# Designing a minibinder for SlyX

The target is the SlyX protein from Rhodobacterales.

Target sequence: MDERIEAAEVQIAHLVRSVEDLSEVVARQAGEIAQLRRRVEMLLEREAEREADGVALIADQRPPHY

Starting binder: WQRELLYEKVKKFIDALYDSGKILLDNGGSDDEVEDLFDFGEKNIKLTQKEAKDIYREDKDDDEAEDIIDDIDDRFDDLFDDLDDKLDDLVN

Modelled complex:
Amino acid sequence: MDERIEAAEVQIAHLVRSVEDLSEVVARQAGEIAQLRRRVEMLLEREAEREADGVALIADQRPPHY
Amino acid sequence: WQRELLYEKVKKFIDALYDSGKILLDNGGSDDEVEDLFDFGEKNIKLTQKEAKDIYREDKDDDEAEDIIDDIDDRFDDLFDDLDDKLDDLVN
């Protein structure tokens, strides 16, 4: 019953959870970016077909912040 | 035992970076965007390595802690190699 090892294991368990959370964030944000890009592409195609001019829509395409 | 779980979760994080990089490339992303994603991942893995080592450094007179810290470095070297291989696979 080594209290120091148990304390270290609790601290390591927090790191495990933090890494799991990062994995989920990365996967979610990549999917969201892909979905937004598909939506922007569809809007641009519709505008090009209707206007013949192909007007670039100013969409919110800023890279995500941490 | 929690350290082994940590190494497993970092490896799964690397897998998530790889899968996310593929999603970006399939959806109009550039090689530069994948490189930026992997830079973000590498920074977080390095921080995780440092934090893990710091947990055991609180007792600097403990020889067992030094052995654990060395093991952490060895295991993270393998994880960084895995990260590098996956980046190379995506941007070749």

Every structure and binding effect described here is computed rather than measured.

## N44V

Q: The binder's N44, in helix 2, rests against the target's L22. What happens when it becomes a nonpolar valine?

A: Predicted binding is about the same, so the starting design remains the current lead. Valine meets the same leucine, which seems to accept either neighbour.

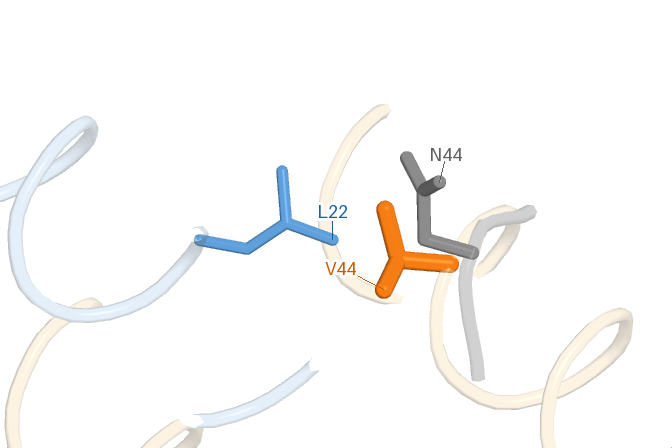
N44V beside the target's L22, with the old side chain gray, the new one orange and the target residue blue. Each close-up shows one of several predicted models, with close polar atoms joined by dashes; the discussion ignores those that don't recur across predictions.

## K60L

Q: The binder's K60 sits in a loop and has no lasting contact with the target. Does a leucine here make a difference?

A: This variant is predicted to bind better and becomes the current lead. L60 lies against the target's R4 and I5, probably giving them a better nonpolar partner than lysine does. Elsewhere, the binder's Q2 and Y56 gain hydrogen bonds to the target's E9, and its D59 trades a salt bridge with target R4 for a hydrogen bond to the backbone of target A8.

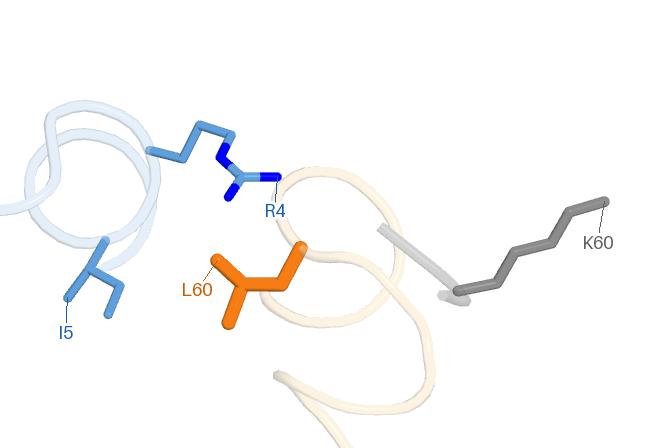
K60L with the target's R4 and I5, the old binder overlaid on the new pose.

## F13R

Q: In helix 1, the binder's F13 presses against the target's L22 and S23. How does arginine fare in its place?

A: The result is a large predicted loss, and F13 stays. The complex cannot be modelled reliably, so the arginine's contacts are unknown. A likely cause is the cost of burying a charge where a hydrophobic ring sat.

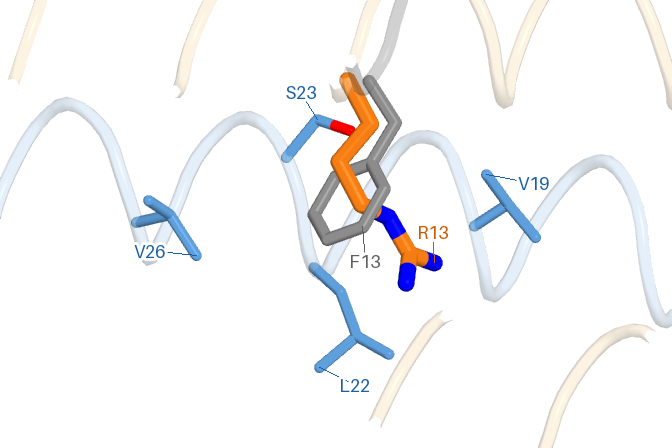
F13R with the target's V19, L22, S23 and V26.

## Q2L

Q: The binder's Q2, at the start of helix 1, touches the target's E9, I12 and A13, and its backbone forms a hydrogen bond to E9. What does leucine do here?

A: It is predicted to weaken binding and is set aside. Leucine touches only E9, which loses its hydrogen bonds to both this position and the binder's Y56. Glutamine may help seat this end of the helix beside the acidic side chain.

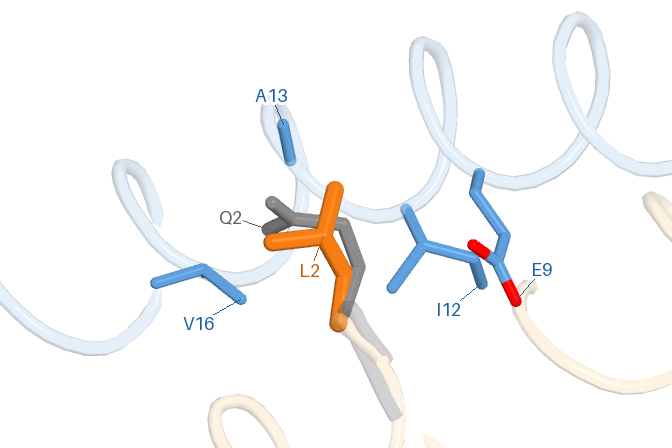
Q2L with the target's E9, I12, A13 and V16.

## D59Y

Q: At the end of helix 2, the binder's D59 contacts the target's A8 and forms a hydrogen bond to its backbone. What follows if it becomes tyrosine?

A: The variant is expected to be a stronger binder and takes over as the current lead. Y59 gives up the hydrogen bond and lies across the target's A7, A8 and Q11. The benefit may come from removing a negative charge beside nonpolar alanines; this change alone cannot show whether the wider contact matters.

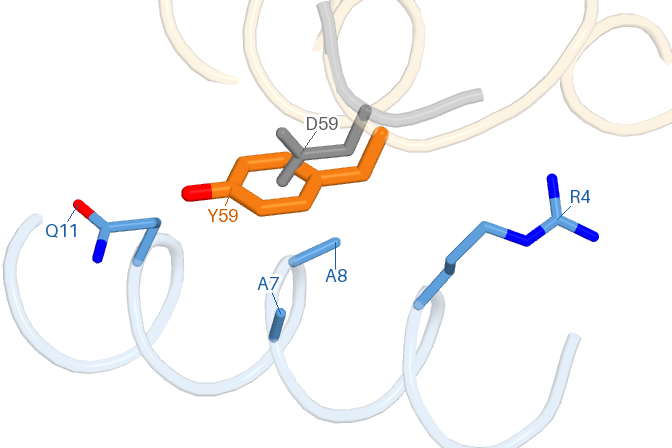
D59Y with the target's R4, A7, A8 and Q11.

## Y59N

Q: The binder's Y59 now covers the target's A7, A8 and Q11. What if it becomes asparagine, a neutral counterpart of aspartate?

A: Predicted binding hardly moves, and the current lead keeps tyrosine. N59 reaches only A8, which suggests that the earlier gain owes more to losing the charge than to adding a ring.

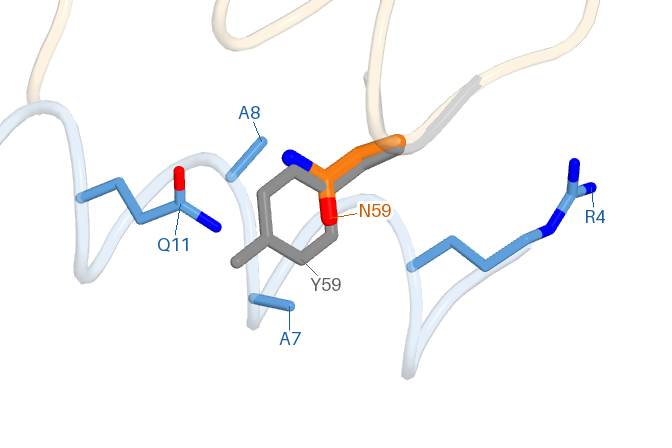
Y59N with the target's R4, A7, A8 and Q11.

## E64D

Q: In helix 3, the binder's E64 touches the target's M1 and forms a salt bridge with its R4. Does shortening the side chain by one carbon matter?

A: Little difference is predicted, so E64 stays. Aspartate carries the same charge and keeps both contacts, which probably explains the tie. The binder's D61 also pairs with target R4, without evident benefit.

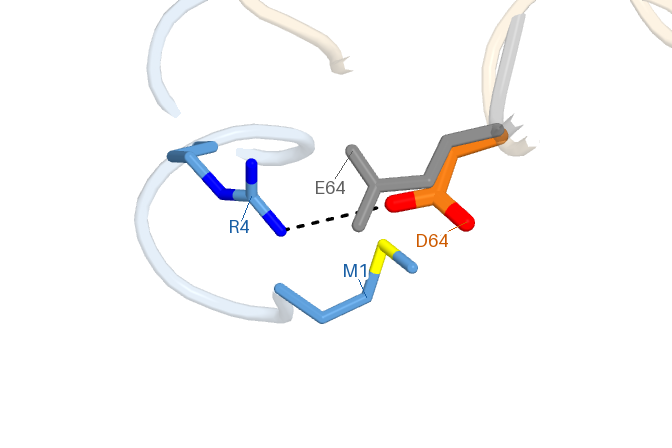
E64D with the target's M1 and R4.

## Y59F

Q: Phenylalanine is tyrosine without the hydroxyl. How does it compare at binder position 59, facing the target's A7, A8 and Q11?

A: The two are expected to bind about equally, and Y59 is retained. F59 touches the same residues, so the hydroxyl appears dispensable. All three neutral side chains tried here behave alike, consistent with aspartate's charge being the drawback.

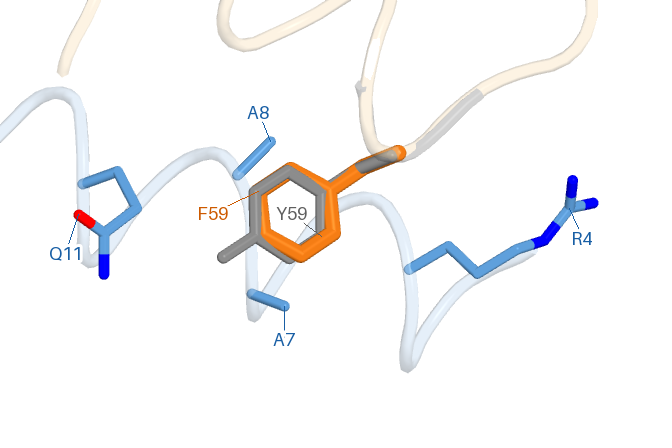
Y59F with the target's R4, A7, A8 and Q11.

## T48I

Q: The binder's T48, in helix 2, leans on the target's L15. What comes of a larger, more hydrophobic isoleucine?

A: Predicted binding stays level, and the change is not kept. I48 reaches the target's V19 as well as L15. The contacts do not explain why this extra packing brings no gain.

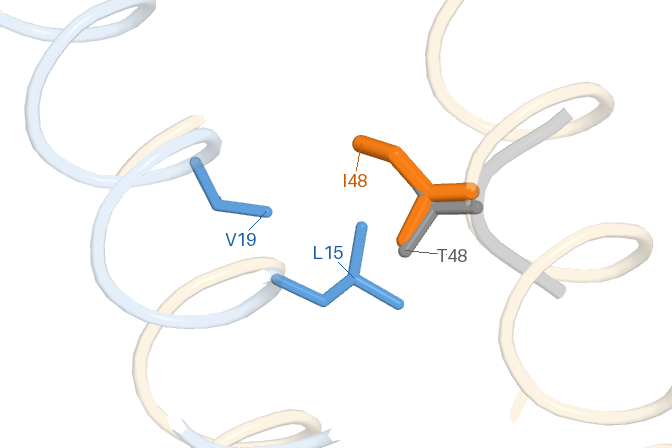
T48I with the target's L15 and V19.

## Y56N

Q: The binder's Y56, in helix 2, sits against the target's I5, A8 and I12 and forms a hydrogen bond to its E9. What is the effect of asparagine?

A: The variant is predicted to bind worse, so Y56 stays. N56 only grazes A8 and I12, and the hydrogen bond is gone. Asparagine is probably too short to cover this nonpolar patch or reach the glutamate.

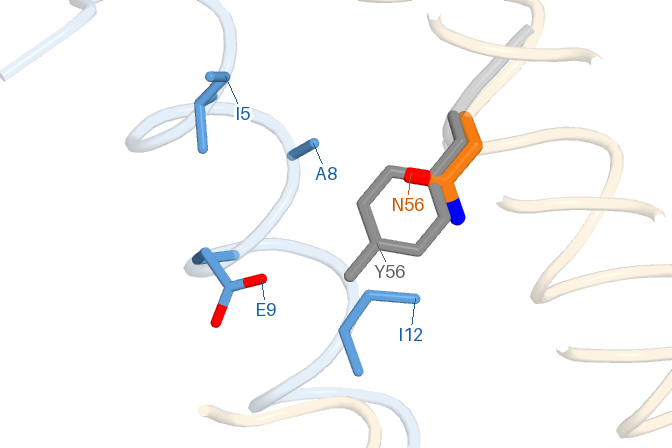
Y56N with the target's I5, A8, E9 and I12.

## E33D

Q: In helix 2, the binder's E33 forms a salt bridge with the target's R37. How does the shorter aspartate perform?

A: There is no clear predicted gain or loss, and E33 is retained. D33 has no stable contact with the target, while the binder's N27 picks up contact with target R37 and loses its hydrogen bond to target R38. The salt bridge seems to contribute little, as is common where water competes for the charges.

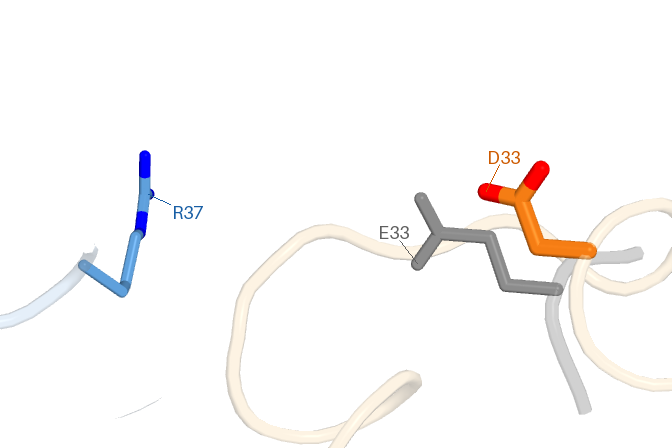
E33D with the target's R37.

## S20I

Q: The binder's S20, in helix 1, forms a hydrogen bond to the backbone of the target's V26. What happens with isoleucine here?

A: Predicted binding is much weaker, and serine stays. I20 touches the target's V26 and A30, but its side chain cannot form the hydrogen bond. The binder's A16 and L17 lose contact with target S23 and V26 respectively, and its N27 loses the bond to target R38. The branched side chain may be wedging the helices apart.

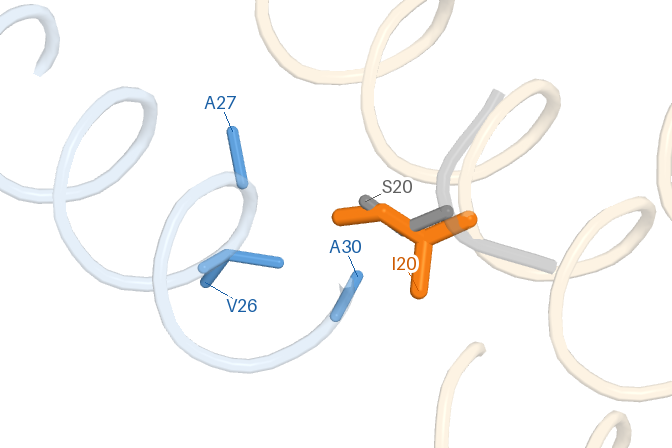
S20I with the target's V26, A27 and A30.

## I23V

Q: Further along helix 1, the binder's I23 meets the target's A30. What does trimming it to valine do?

A: The variant is predicted to bind about as well, and the current lead stands. V23 still reaches A30, so the extra carbon of isoleucine seems unimportant.

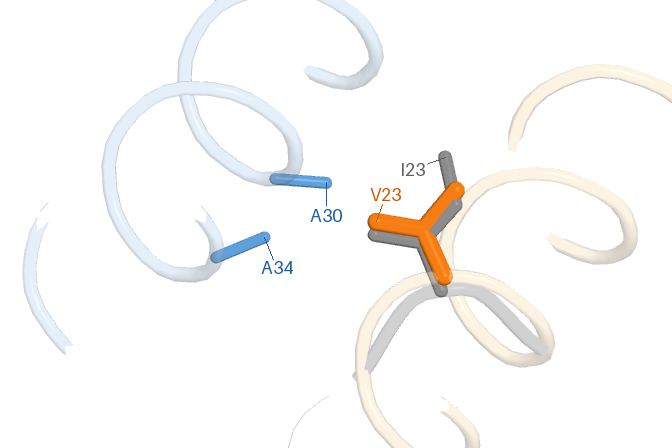
I23V with the target's A30 and A34.

## F40S

Q: The binder's F40, in helix 2, lightly brushes the target's L22 and V26. What if a small, polar serine replaces it?

A: Predicted binding is essentially unchanged, and F40 stays. S40 makes no lasting contact, while the binder's F13 now reaches target V26. The ring at position 40 appears to be peripheral to the interface.

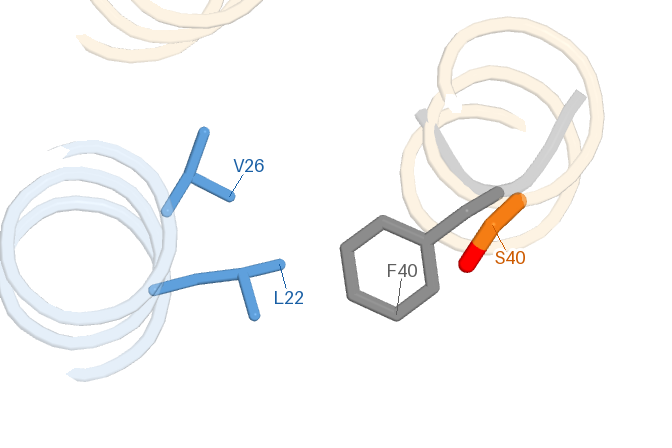
F40S with the target's L22 and V26.

## A16I

Q: The binder's A16, in helix 1, touches the target's S23. How does the bulkier isoleucine fare?

A: It is predicted to strengthen binding, and this variant becomes the current lead. I16 spans the target's S23, V26 and A27, probably filling space that alanine leaves open. That apparently outweighs the contacts lost between binder K9 and target V19, and between binder L17 and target V26.

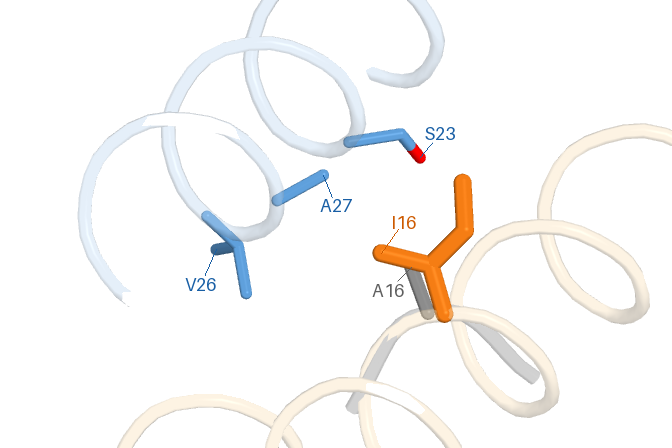
A16I with the target's S23, V26 and A27.

## I16Y

Q: With the binder's I16 resting on the target's S23, V26 and A27, what does a move to tyrosine bring?

A: This variant is expected to be a far weaker binder, so I16 stays. Y16 touches only S23. Some contacts form elsewhere, but the binder's Q2 loses its hydrogen bond to target E9 and its contact with target A13, and binder L6 parts from target I12. The ring is probably too large for the site and shifts helix 1.

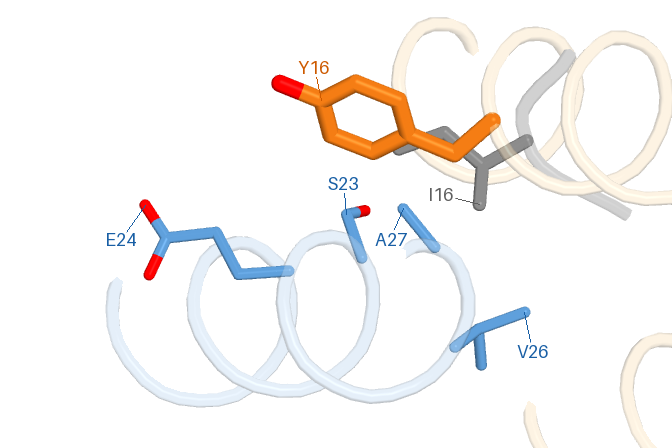
I16Y with the target's S23, E24, V26 and A27.

## N27H

Q: In the loop after helix 1, the binder's N27 lies against the target's A34. Does histidine alter the picture?

A: The change is predicted to be roughly neutral and is not carried forward. H27 keeps the contact with A34 and adds packing and a hydrogen bond with the target's R38. Such contacts at the rim of an interface may be too exposed to add much.

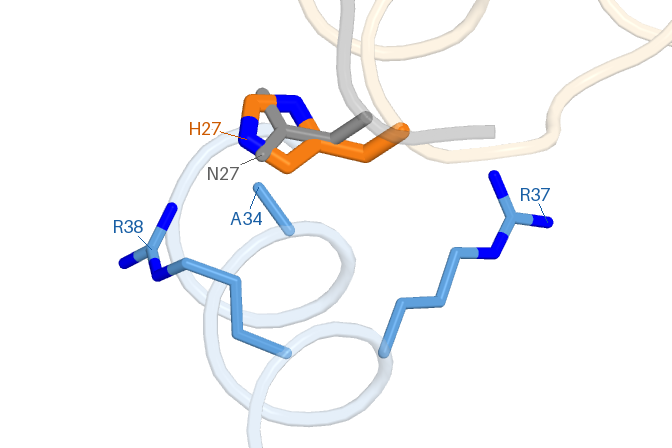
N27H with the target's A34, R37 and R38.

## W1S

Q: The binder's N-terminal W1 makes only glancing contact with the target's E9. What happens when it becomes serine?

A: Predicted binding is much as before, and the current lead is unchanged. S1 also just skims E9, so the large ring seems to offer the interface little. The binder's E64 loses contact with target M1 at no evident cost.

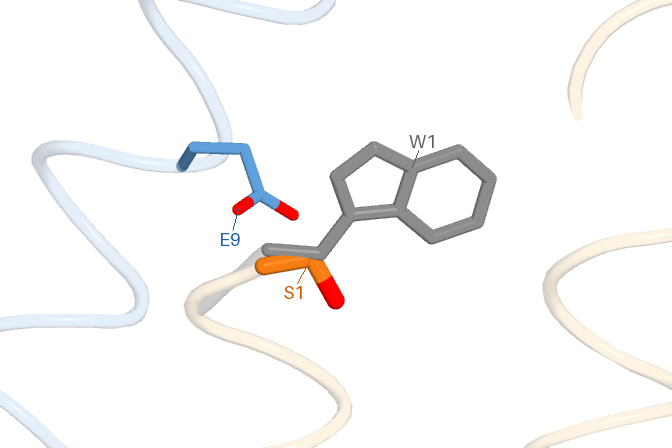
W1S with the target's E9.

## K60L+D59Y+A16I

The best design overall carries K60L+D59Y+A16I. It is predicted to bind far better than the starting design, and its interface is modelled with confidence.

Final binder: WQRELLYEKVKKFIDILYDSGKILLDNGGSDDEVEDLFDFGEKNIKLTQKEAKDIYREYLDDDEAEDIIDDIDDRFDDLFDDLDDKLDDLVN

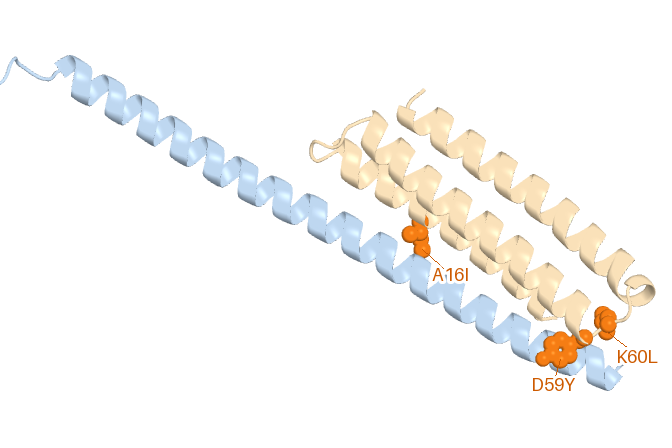
The whole final complex, with the target pale blue, the binder pale orange and the side chains changed by K60L+D59Y+A16I as orange spheres.

## What this target wants from a binder

The predictions favor a binder that covers the largely nonpolar stripe along the target's helix, from I5 to A34. Near the target's N-terminus, they favor leucine at binder position 60, against target R4 and I5, and an uncharged residue at 59, where tyrosine, phenylalanine and asparagine serve about equally. The binder's Y56 and Q2 are worth keeping, as both combine packing with a hydrogen bond to target E9.

Along binder helix 1, fit appears decisive. The predictions favor the hydrophobic ring of F13 against target L22 and S23, a medium-sized aliphatic side chain at 16 against target S23, V26 and A27, and a small serine over isoleucine at 20.

The largest predicted losses come from arginine at binder position 13, tyrosine at 16 and isoleucine at 20. Leucine at 2, asparagine at 56, aspartate at 59 and lysine at 60 are also disfavored. Binder positions 1, 23, 27, 33, 40, 44, 48 and 64 tolerate the one change tried at each, and added contacts at 27 and 48 bring no predicted gain.